# Fitting a nanobody to a Stenotrophomonas DUF3757 protein

The surface covered by this nanobody consisted mostly of β-strands, with adjoining loops, and it mixed hydrophobic side chains with polar and charged ones. It belonged to a DUF3757 domain-containing protein from Stenotrophomonas. All structures and binding outcomes described here were computed, and none was measured in an experiment.

Target sequence, possibly one domain of the protein: MKYVHGLLLLCLSTGVAGTAAAQEEHCPSPGSIRALPHGLYLVDDPGSPRWLGIAQGGVGGAVTGFASGIVRPHADDETIGFLHGCSYHLQRGEILLKHEDGNDLVALKNLPAWERKKGLFGIVYHECTGPAQVCRFSR

Starting nanobody, 116 residues: EVQLVESGGGLVQAGGSLRLFCAASGFSIANYAVAWLRQAPGKRREWVALISTSGSGKYADSVKDRFTISRDNAKNTVSLQMNSLKPEDTAIYFCARVRHFDYDLWGQGTQVTVSS

Modelled complex:
């Protein structure tokens, strides 16, 4: 858990302390991504979910920078959505990294960093163009 | 610089066939879904076909069973085989790269004209 946004609520009754800390994450920094053989890209930080991506059709080369974080909003509350992934520029092309667990339902954090967009077939999504550390969300 | 260039358009008689090509440069087409769209005179641009990164094709109902989309990643191209052409297929045909949920790169288009 890289970021803990715990707010210890001062309880109205004395002597009770407890926090349910939301785990706040951000898109992995470009420097944390390992480029492996056969177009595989991996982030494997201890205590965190893995991030994985595969560049089909051959070698994409080194990661050259962060491109964007992508979240698809869930229904009525557009700040809650499915984490599509975080994308990065390669020497040749782009790679989308996803959590190993799949498309997590997340809450957007650092809302000013996220821009609402409308894509194909009217699909609404939120995009954060970085830096990676400001593209934040929690499970 | 990245670009898509369409080719293979022209004049053809109804019932005939054409094959369109979409050539990518400056990037590997293997990592993107690619769509064909068309725009007839006085009409909005409409989706025709899409091919996924894995090679699965999807088609608009109006062209299903007549058109086939395919990709050749080694040549960095996507193609659209158009059979049993009708005058209603007359349009400028565009290929477009799909990035996430949007078309982020377009070709300039190639004219297809189907005469009766």
């Amino acid at each position: 858990m890289k970021y803990v946004h715990g707010l210890l609520l001062l309880c109205l009754s004395t002597g009770v302390a407890g926090t349910a800390a939301a785990q706040e994450e951000h898109c992995p920094s470009p420097g944390s991504i390992r480029a492996l053989p056969h177009g595989l890209y991996l982030v494997d930080d201890p205590g965190s979910p893995r991030w994985l991506g595969i560049a089909q059709g051959g070698v994409g080369g080194a990661v050259t920078g962060f491109a964007s974080g992508i979240v698809r909003p869930h229904a009525d509350d557009e700040t809650i959505g499915f984490l599509h992934g975080c994308s990065y520029h390669l020497q040749r092309g782009e790679i989308l990294l996803k959590h190993e667990d799949g498309n997590d339902l997340v809450a957007l954090k650092n809302l000013p960093a996220w821009e609402r967009k409308k894509g194909l077939f009217g699909i609404v999504y939120h995009e954060c163009t970085g830096p990676a550390q400001v593209c934040r969300f929690s499970r | 610089e990245v670009q898509l260039v369409e080719s293979g358009g022209g004049l053809v008689q109804a019932g005939g066939s054409l094959r369109l090509f979409c050539a990518a440069s400056g990037f590997s087409i293997a990592n993107y879904a690619v769509a064909w769209l068309r725009q007839a005179p006085g009409k909005r641009r409409e989706w025709v076909a899409l091919i996924s990164t894995s090679g699965s094709g999807k088609y608009a109902d109006s062209v299903k069973d007549r058109f086939t989309i395919s990709r050749d990643n080694a040549k960095n191209t996507v193609s659209l085989q158009m059979n049993s052409l009708k005058p209603e297929d007359t349009a400028i045909y565009f290929c477009a790269r799909v990035r996430h949920f949007d078309y982020d790169l377009w070709g300039q288009g190639t004219q297809v004209t189907v005469s009766s």

Numbering ran sequentially along each chain, without an antibody scheme. Of the binder's three recognition loops, CDR1 to CDR3, the third made most of the starting contacts. Each step edited the template, meaning the best design up to that point.

## Step 1: Y32R/R99T

Y32R/R99T was a probable impairment to binding. Binder Y32, in CDR1, had only grazed target G93 and E94, whereas R99, in CDR3, had formed salt bridges with target E94 and E127. The variant could not be placed reliably on the target. Losing those charge pairs may have mattered, but the edits were not separated, and both were dropped.

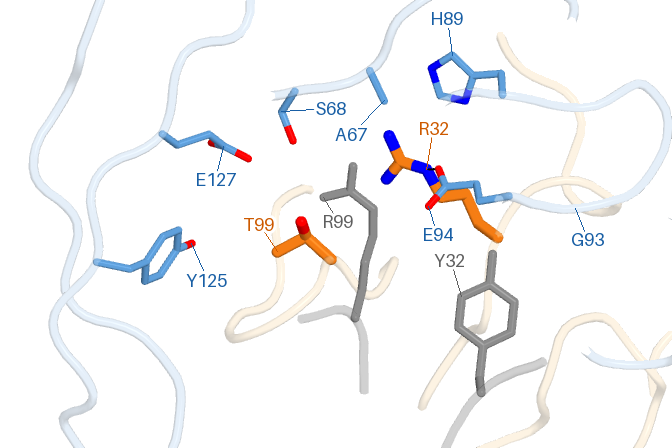
R99T and Y32R near target G93, E94 and E127, with old side chains gray, new ones orange and target residues blue. Each close-up shows one of several predicted models, with close polar atoms joined by dashes; the text counts only contacts that most of the models share.

## Step 2: R99F

The model said R99F weakened the interface. Phenylalanine could not replace arginine's salt bridges to target E94 and E127, and no dependable binding pose emerged. In this background, the ring apparently offered too little in return. The template kept R99.

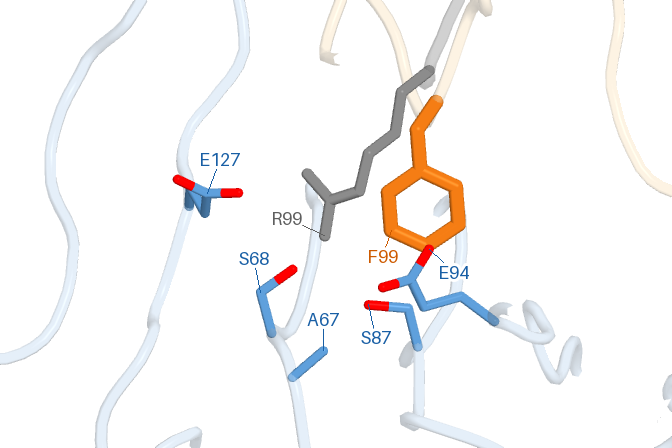
R99F beside target S87, E94 and E127.

## Step 3: Y32H/T53R/D102N

Computationally, the binder carrying Y32H/T53R/D102N bound comparably to the template. All three original residues had touched the target only lightly. H32 and the CDR2 residue R53 found no lasting partner, while N102, in CDR3, hydrogen-bonded to the backbone of target K118 and rested against G119. With no net benefit, the edits were not kept.

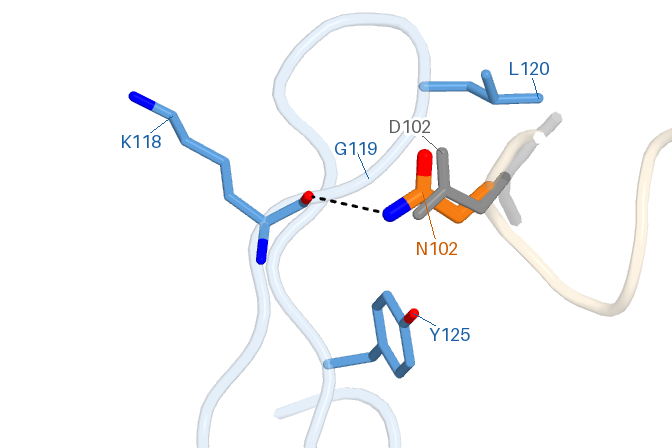
D102N near target K118, G119, L120 and Y125.

## Step 4: N31T

N31T gave a large predicted improvement. In CDR1, N31 had lain against target A55 and hydrogen-bonded to the backbone of Q56. T31 instead pressed against target Q56, bonded to it through its own backbone, and also bonded to the backbone of G57.

Nearby, binder S28 gained contact and a backbone hydrogen bond with target G57, and binder Y32 reached target Q56, although R99 lost its salt bridge to target E127. Threonine branches close to the backbone and restricts its shape, which may have settled CDR1 against this target loop. The variant became the template.

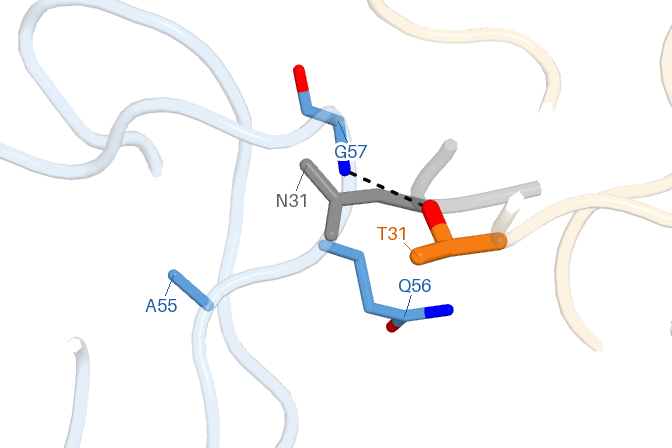
N31T beside target A55, Q56 and G57.

## Step 5: S28Q/Y32Q/Y103E

In the model, S28Q/Y32Q/Y103E greatly weakened the interface. Binder S28 had held target G57, and Y32 had covered target Q56, G57 and E94, hydrogen-bonding to the last. In CDR3, Y103 had leaned on target L120. The variant had no trustworthy placement, perhaps because two rings gave way to flexible polar chains, one bringing charge beside a leucine. The template stood.

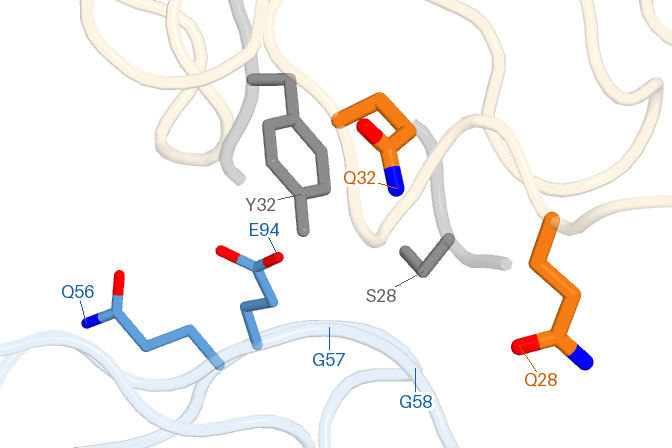
Y32Q and S28Q near target Q56, G57, G58 and E94.

## Step 6: Y32F/R99N

The binder carrying Y32F/R99N was computed to bind far less favorably than the template. F32, lacking tyrosine's hydroxyl, lost the hydrogen bond to target E94 and sat against G93 and E94 rather than reaching Q56 and G57. N99 offered a hydrogen bond to target E94 in place of arginine's salt bridge there and its bond to S87.

The binder shifted, gaining some contacts but losing the backbone bonds from S28 and T31 to the target loop. Weaker anchoring around target E94 may have allowed the movement. Neither edit was kept.

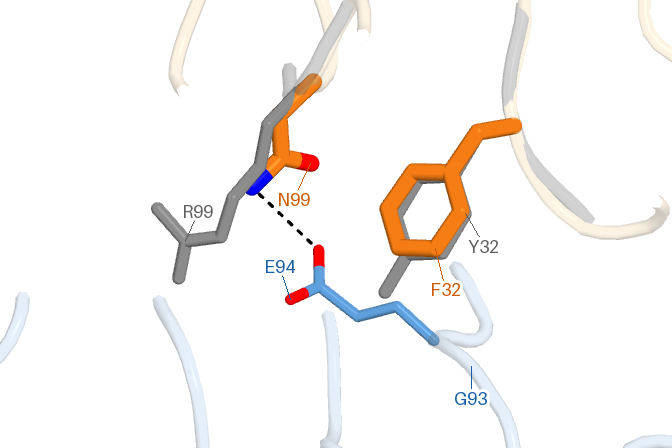
Y32F and R99N near target G93 and E94, with the old binder laid onto the new pose.

## Step 7: Y32W/R99F/D102M

Y32W/R99F/D102M was a probable improvement, and a large one. W32 covered target Q56, G57 and E94 as tyrosine had, without the hydrogen bond. F99 gave up arginine's polar bonds and nestled against target Q56, E94, I95 and L96. M102 exchanged aspartate's hydrogen bond to target Y125 for packing against I70 and Y125.

Elsewhere, binder L50 met target L120 and F121, and binder R97 formed a salt bridge with target E94, while S28 and T31 lost some loop contacts. R99F had been unfavorable alone in step 2, so its effect seemed to depend on its neighbours, possibly because R97 now supplied the missing charge. All three edits entered the template.

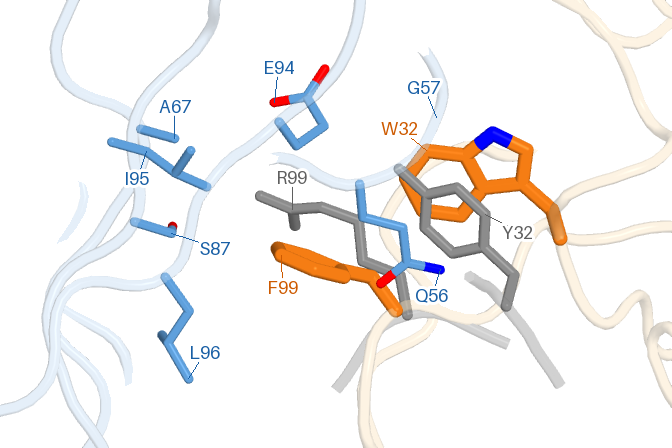
R99F and Y32W among target Q56, G57, E94, I95 and L96.

## Step 8: W32Y

The model said W32Y sharply weakened the interface. Tyrosine retained contact with target E94 but lost Q56 and G57. This reversal isolated one edit from step 7 and suggested that, in this background, tryptophan's larger ring was needed to span strand and loop. W32 stayed.

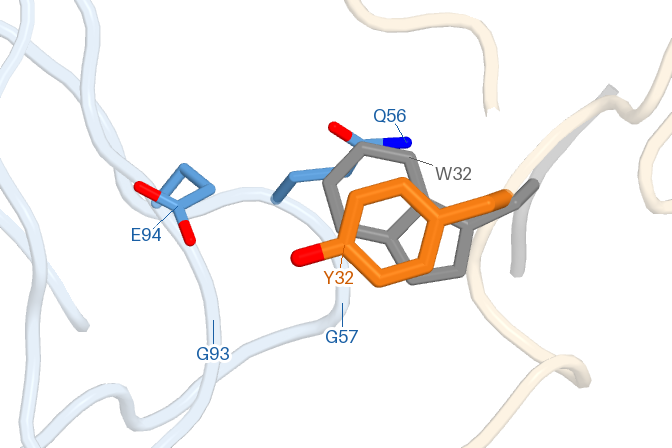
W32Y near target Q56, G57, G93 and E94.

## Step 9: L50I/H100R/F101Y

Computationally, the L50I/H100R/F101Y binder fared far worse than the template. L50, in CDR2, had contacted target L120 and F121, and H100, in CDR3, target L96. Binder F101 had sat among target I70, R72, H84, I123 and Y125, its backbone bonded to that of L120.

No reliable complex emerged. An added hydroxyl might have crowded the F101 site, though the altered branching at 50 or the charge at 100 could also have been responsible. All were discarded.

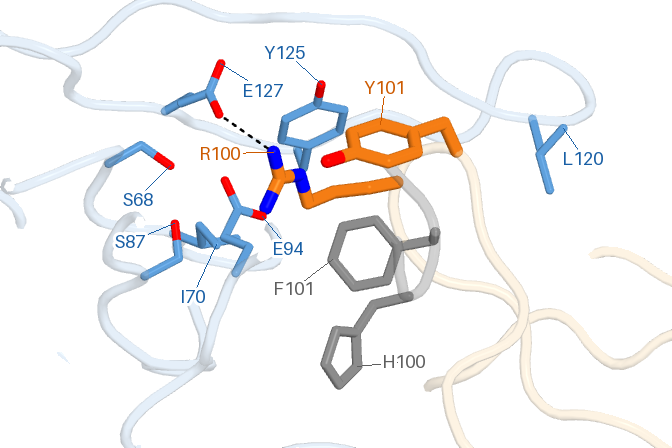
F101Y and H100R near target I70, E94, L120 and Y125.

## Step 10: L50T/F101L/M102F

L50T/F101L/M102F brought a large predicted impairment. Threonine shortened the side chain facing target L120 and F121, leucine removed the ring at 101, and phenylalanine replaced the flexible methionine beside target I70 and Y125. The pose was too uncertain to read new contacts, but the result hinted that shape mattered as well as hydrophobicity. The template was unchanged.

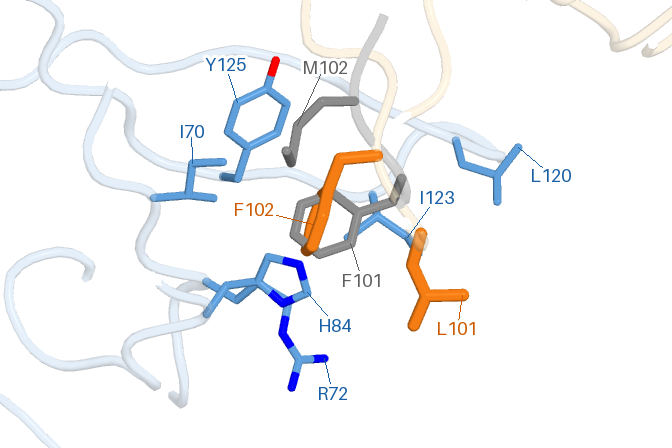
F101L and M102F among target I70, R72, H84, I123 and Y125.

## Step 11: F99W/Y103N

According to the model, F99W/Y103N severely weakened the interface. Binder F99 had fitted against target Q56 and E94 through L96, and Y103 against target G119 and L120. The variant found no convincing orientation. Tryptophan may have been too bulky, or asparagine too small and polar to cover the leucine. Both edits were dropped.

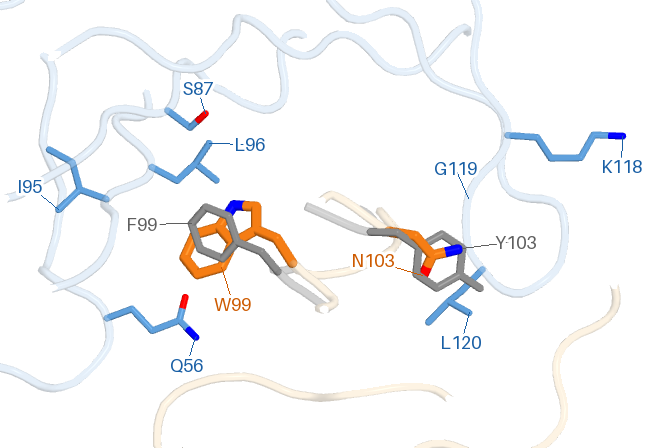
F99W and Y103N near target Q56, I95, L96, G119 and L120.

## Step 12: T31N/F99R

The binder carrying T31N/F99R was predicted to bind much less favorably than the template. N31 touched target G57 but lacked T31's backbone bond to Q56. R99 recovered its bonds to target S87 and E94, giving up phenylalanine's contacts with Q56, I95 and L96.

Binder R97 meanwhile lost its salt bridge to target E94, W32 lost target Q56, and L50 lost target F121. The restored arginine thus seemed to trade one salt bridge for another at the expense of packing, although T31N may have shared the blame. The template kept T31 and F99.

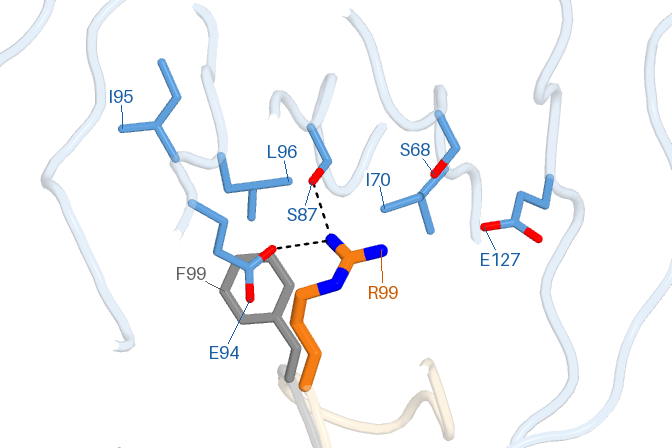
F99R beside target S87, E94, I95 and L96.

## Step 13: L50Q/F99W

L50Q/F99W was a probable impairment, by a wide margin. Glutamine put a polar amide where leucine had met target L120 and F121, and tryptophan enlarged the ring facing target I95 and L96. The binder could not be positioned with confidence. As in step 11, F99W came with another edit, so its own cost remained unknown. The template stood.

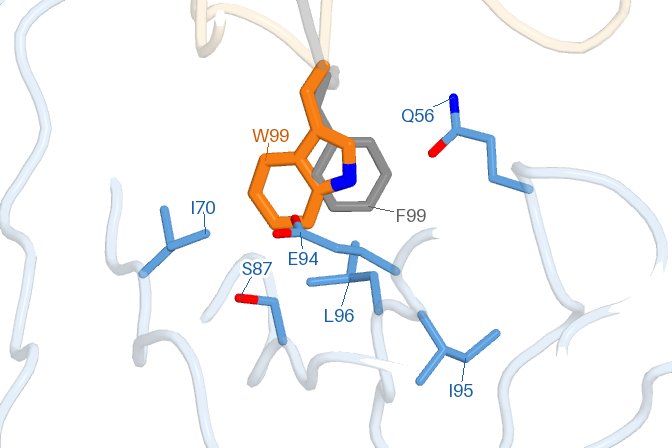
F99W near target Q56, E94, I95 and L96.

## Step 14: G57A/H100S

The model said G57A/H100S strengthened the interface. The binder's position 57, in CDR2, had no persistent target contact as either glycine or alanine. S100 exchanged histidine's contact with target L96 for a hydrogen bond to target H84. A small polar residue may have suited the position between F99 and F101, though an indirect contribution from A57 could not be excluded. Both edits joined the template.

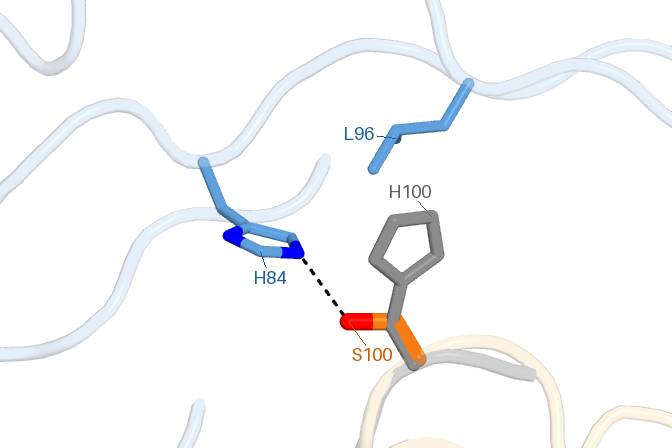
H100S with target H84 and L96.

## Step 15: W32K/V98G

Computationally, the W32K/V98G binder bound far less well than the template. K32 held none of tryptophan's contacts with target Q56, G57 and E94. In CDR3, G98 merely brushed target L120, as valine had.

The binder moved, forming new contacts such as a salt bridge from R44 to target E115, but losing those from W47 to target F121 and from R97 to target E94. Loss of the broad ring was a plausible cause, and glycine may also have loosened CDR3. Neither edit was kept.

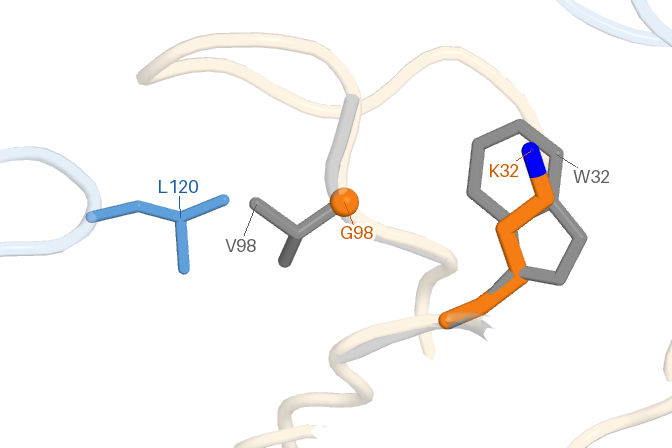
W32K and V98G with target L120, the old binder laid onto the new pose.

## Step 16: L50N/F99Q/S100Y

L50N/F99Q/S100Y caused a major predicted impairment. N50 kept target L120 but lost F121. Q99 only skimmed target Q56, abandoning E94 through L96, and Y100 leaned on target H84 without serine's hydrogen bond. The pose changed, and binder W32 lost target Q56, G57 and E94. Reduced hydrophobic contact at 50 and 99, or extra bulk at 100, may have dislodged the binder. The template was retained.

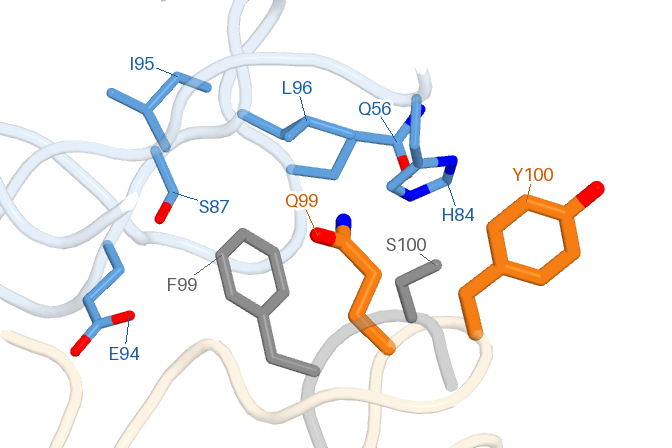
F99Q and S100Y near target Q56, H84, E94, I95 and L96.

## Step 17: R97L/S100R/F101W

In the model, R97L/S100R/F101W greatly weakened the interface. The edits removed the charge paired with target E94, replaced the serine bonded to target H84, and enlarged the ring beside target I70, I123 and Y125. Any of these could have hurt, and without a credible pose the contacts could not distinguish them. None was carried forward.

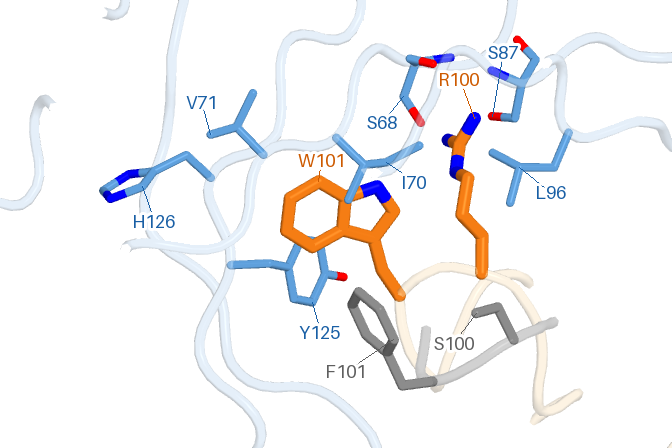
F101W and S100R near target I70, S87, L96 and Y125, with the variant laid onto the earlier design's pose.

## The final design

The best design was the template from step 14. It carried N31T/Y32W/G57A/R99F/H100S/D102M and was predicted to bind far better than the starting nanobody, with a confidently modelled interface.

Final sequence: EVQLVESGGGLVQAGGSLRLFCAASGFSIATWAVAWLRQAPGKRREWVALISTSGSAKYADSVKDRFTISRDNAKNTVSLQMNSLKPEDTAIYFCARVFSFMYDLWGQGTQVTVSS

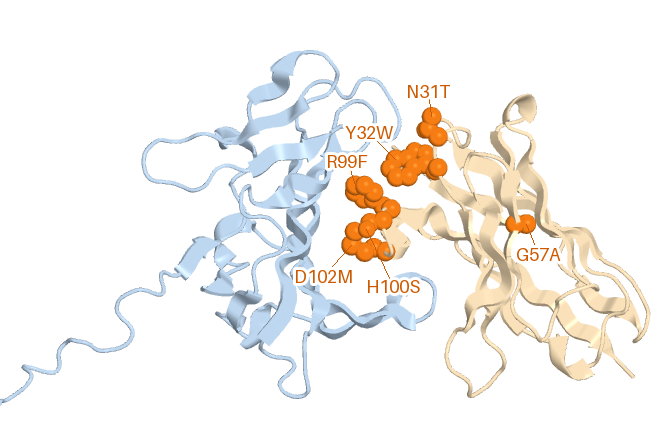
The whole final complex, with the target pale blue, the binder pale orange and side chains that differ from the start as orange spheres.

## What this target wanted from a binder

The predictions favored closely fitted aromatic and hydrophobic side chains. Binder W32 spanned target Q56, G57 and E94, F99 covered the strand from E94 to L96, and F101 sat among target I70, R72, H84, I123 and Y125. Around them, flexible M102 met target I70 and Y125, while L50, Y103 and the framework residue W47 covered the target's L120 and F121 patch.

The favored polar residues were threonine at 31 beside the target loop, a positive R97 opposite target E94, and a small hydrogen-bonding residue at 100 facing target H84. Of the retained edits, only N31T and Y32W were supported by single-edit comparisons.

The predictions disfavored a smaller side chain in place of W32, polar replacements at 50 and 103, bulky residues at 100, and departures from phenylalanine at 101, though most of that evidence came from combined edits. Position 99 depended on context: phenylalanine was disfavored alone in the starting binder, but once it sat alongside T31, W32 and M102, every variant that replaced it was predicted to bind far worse.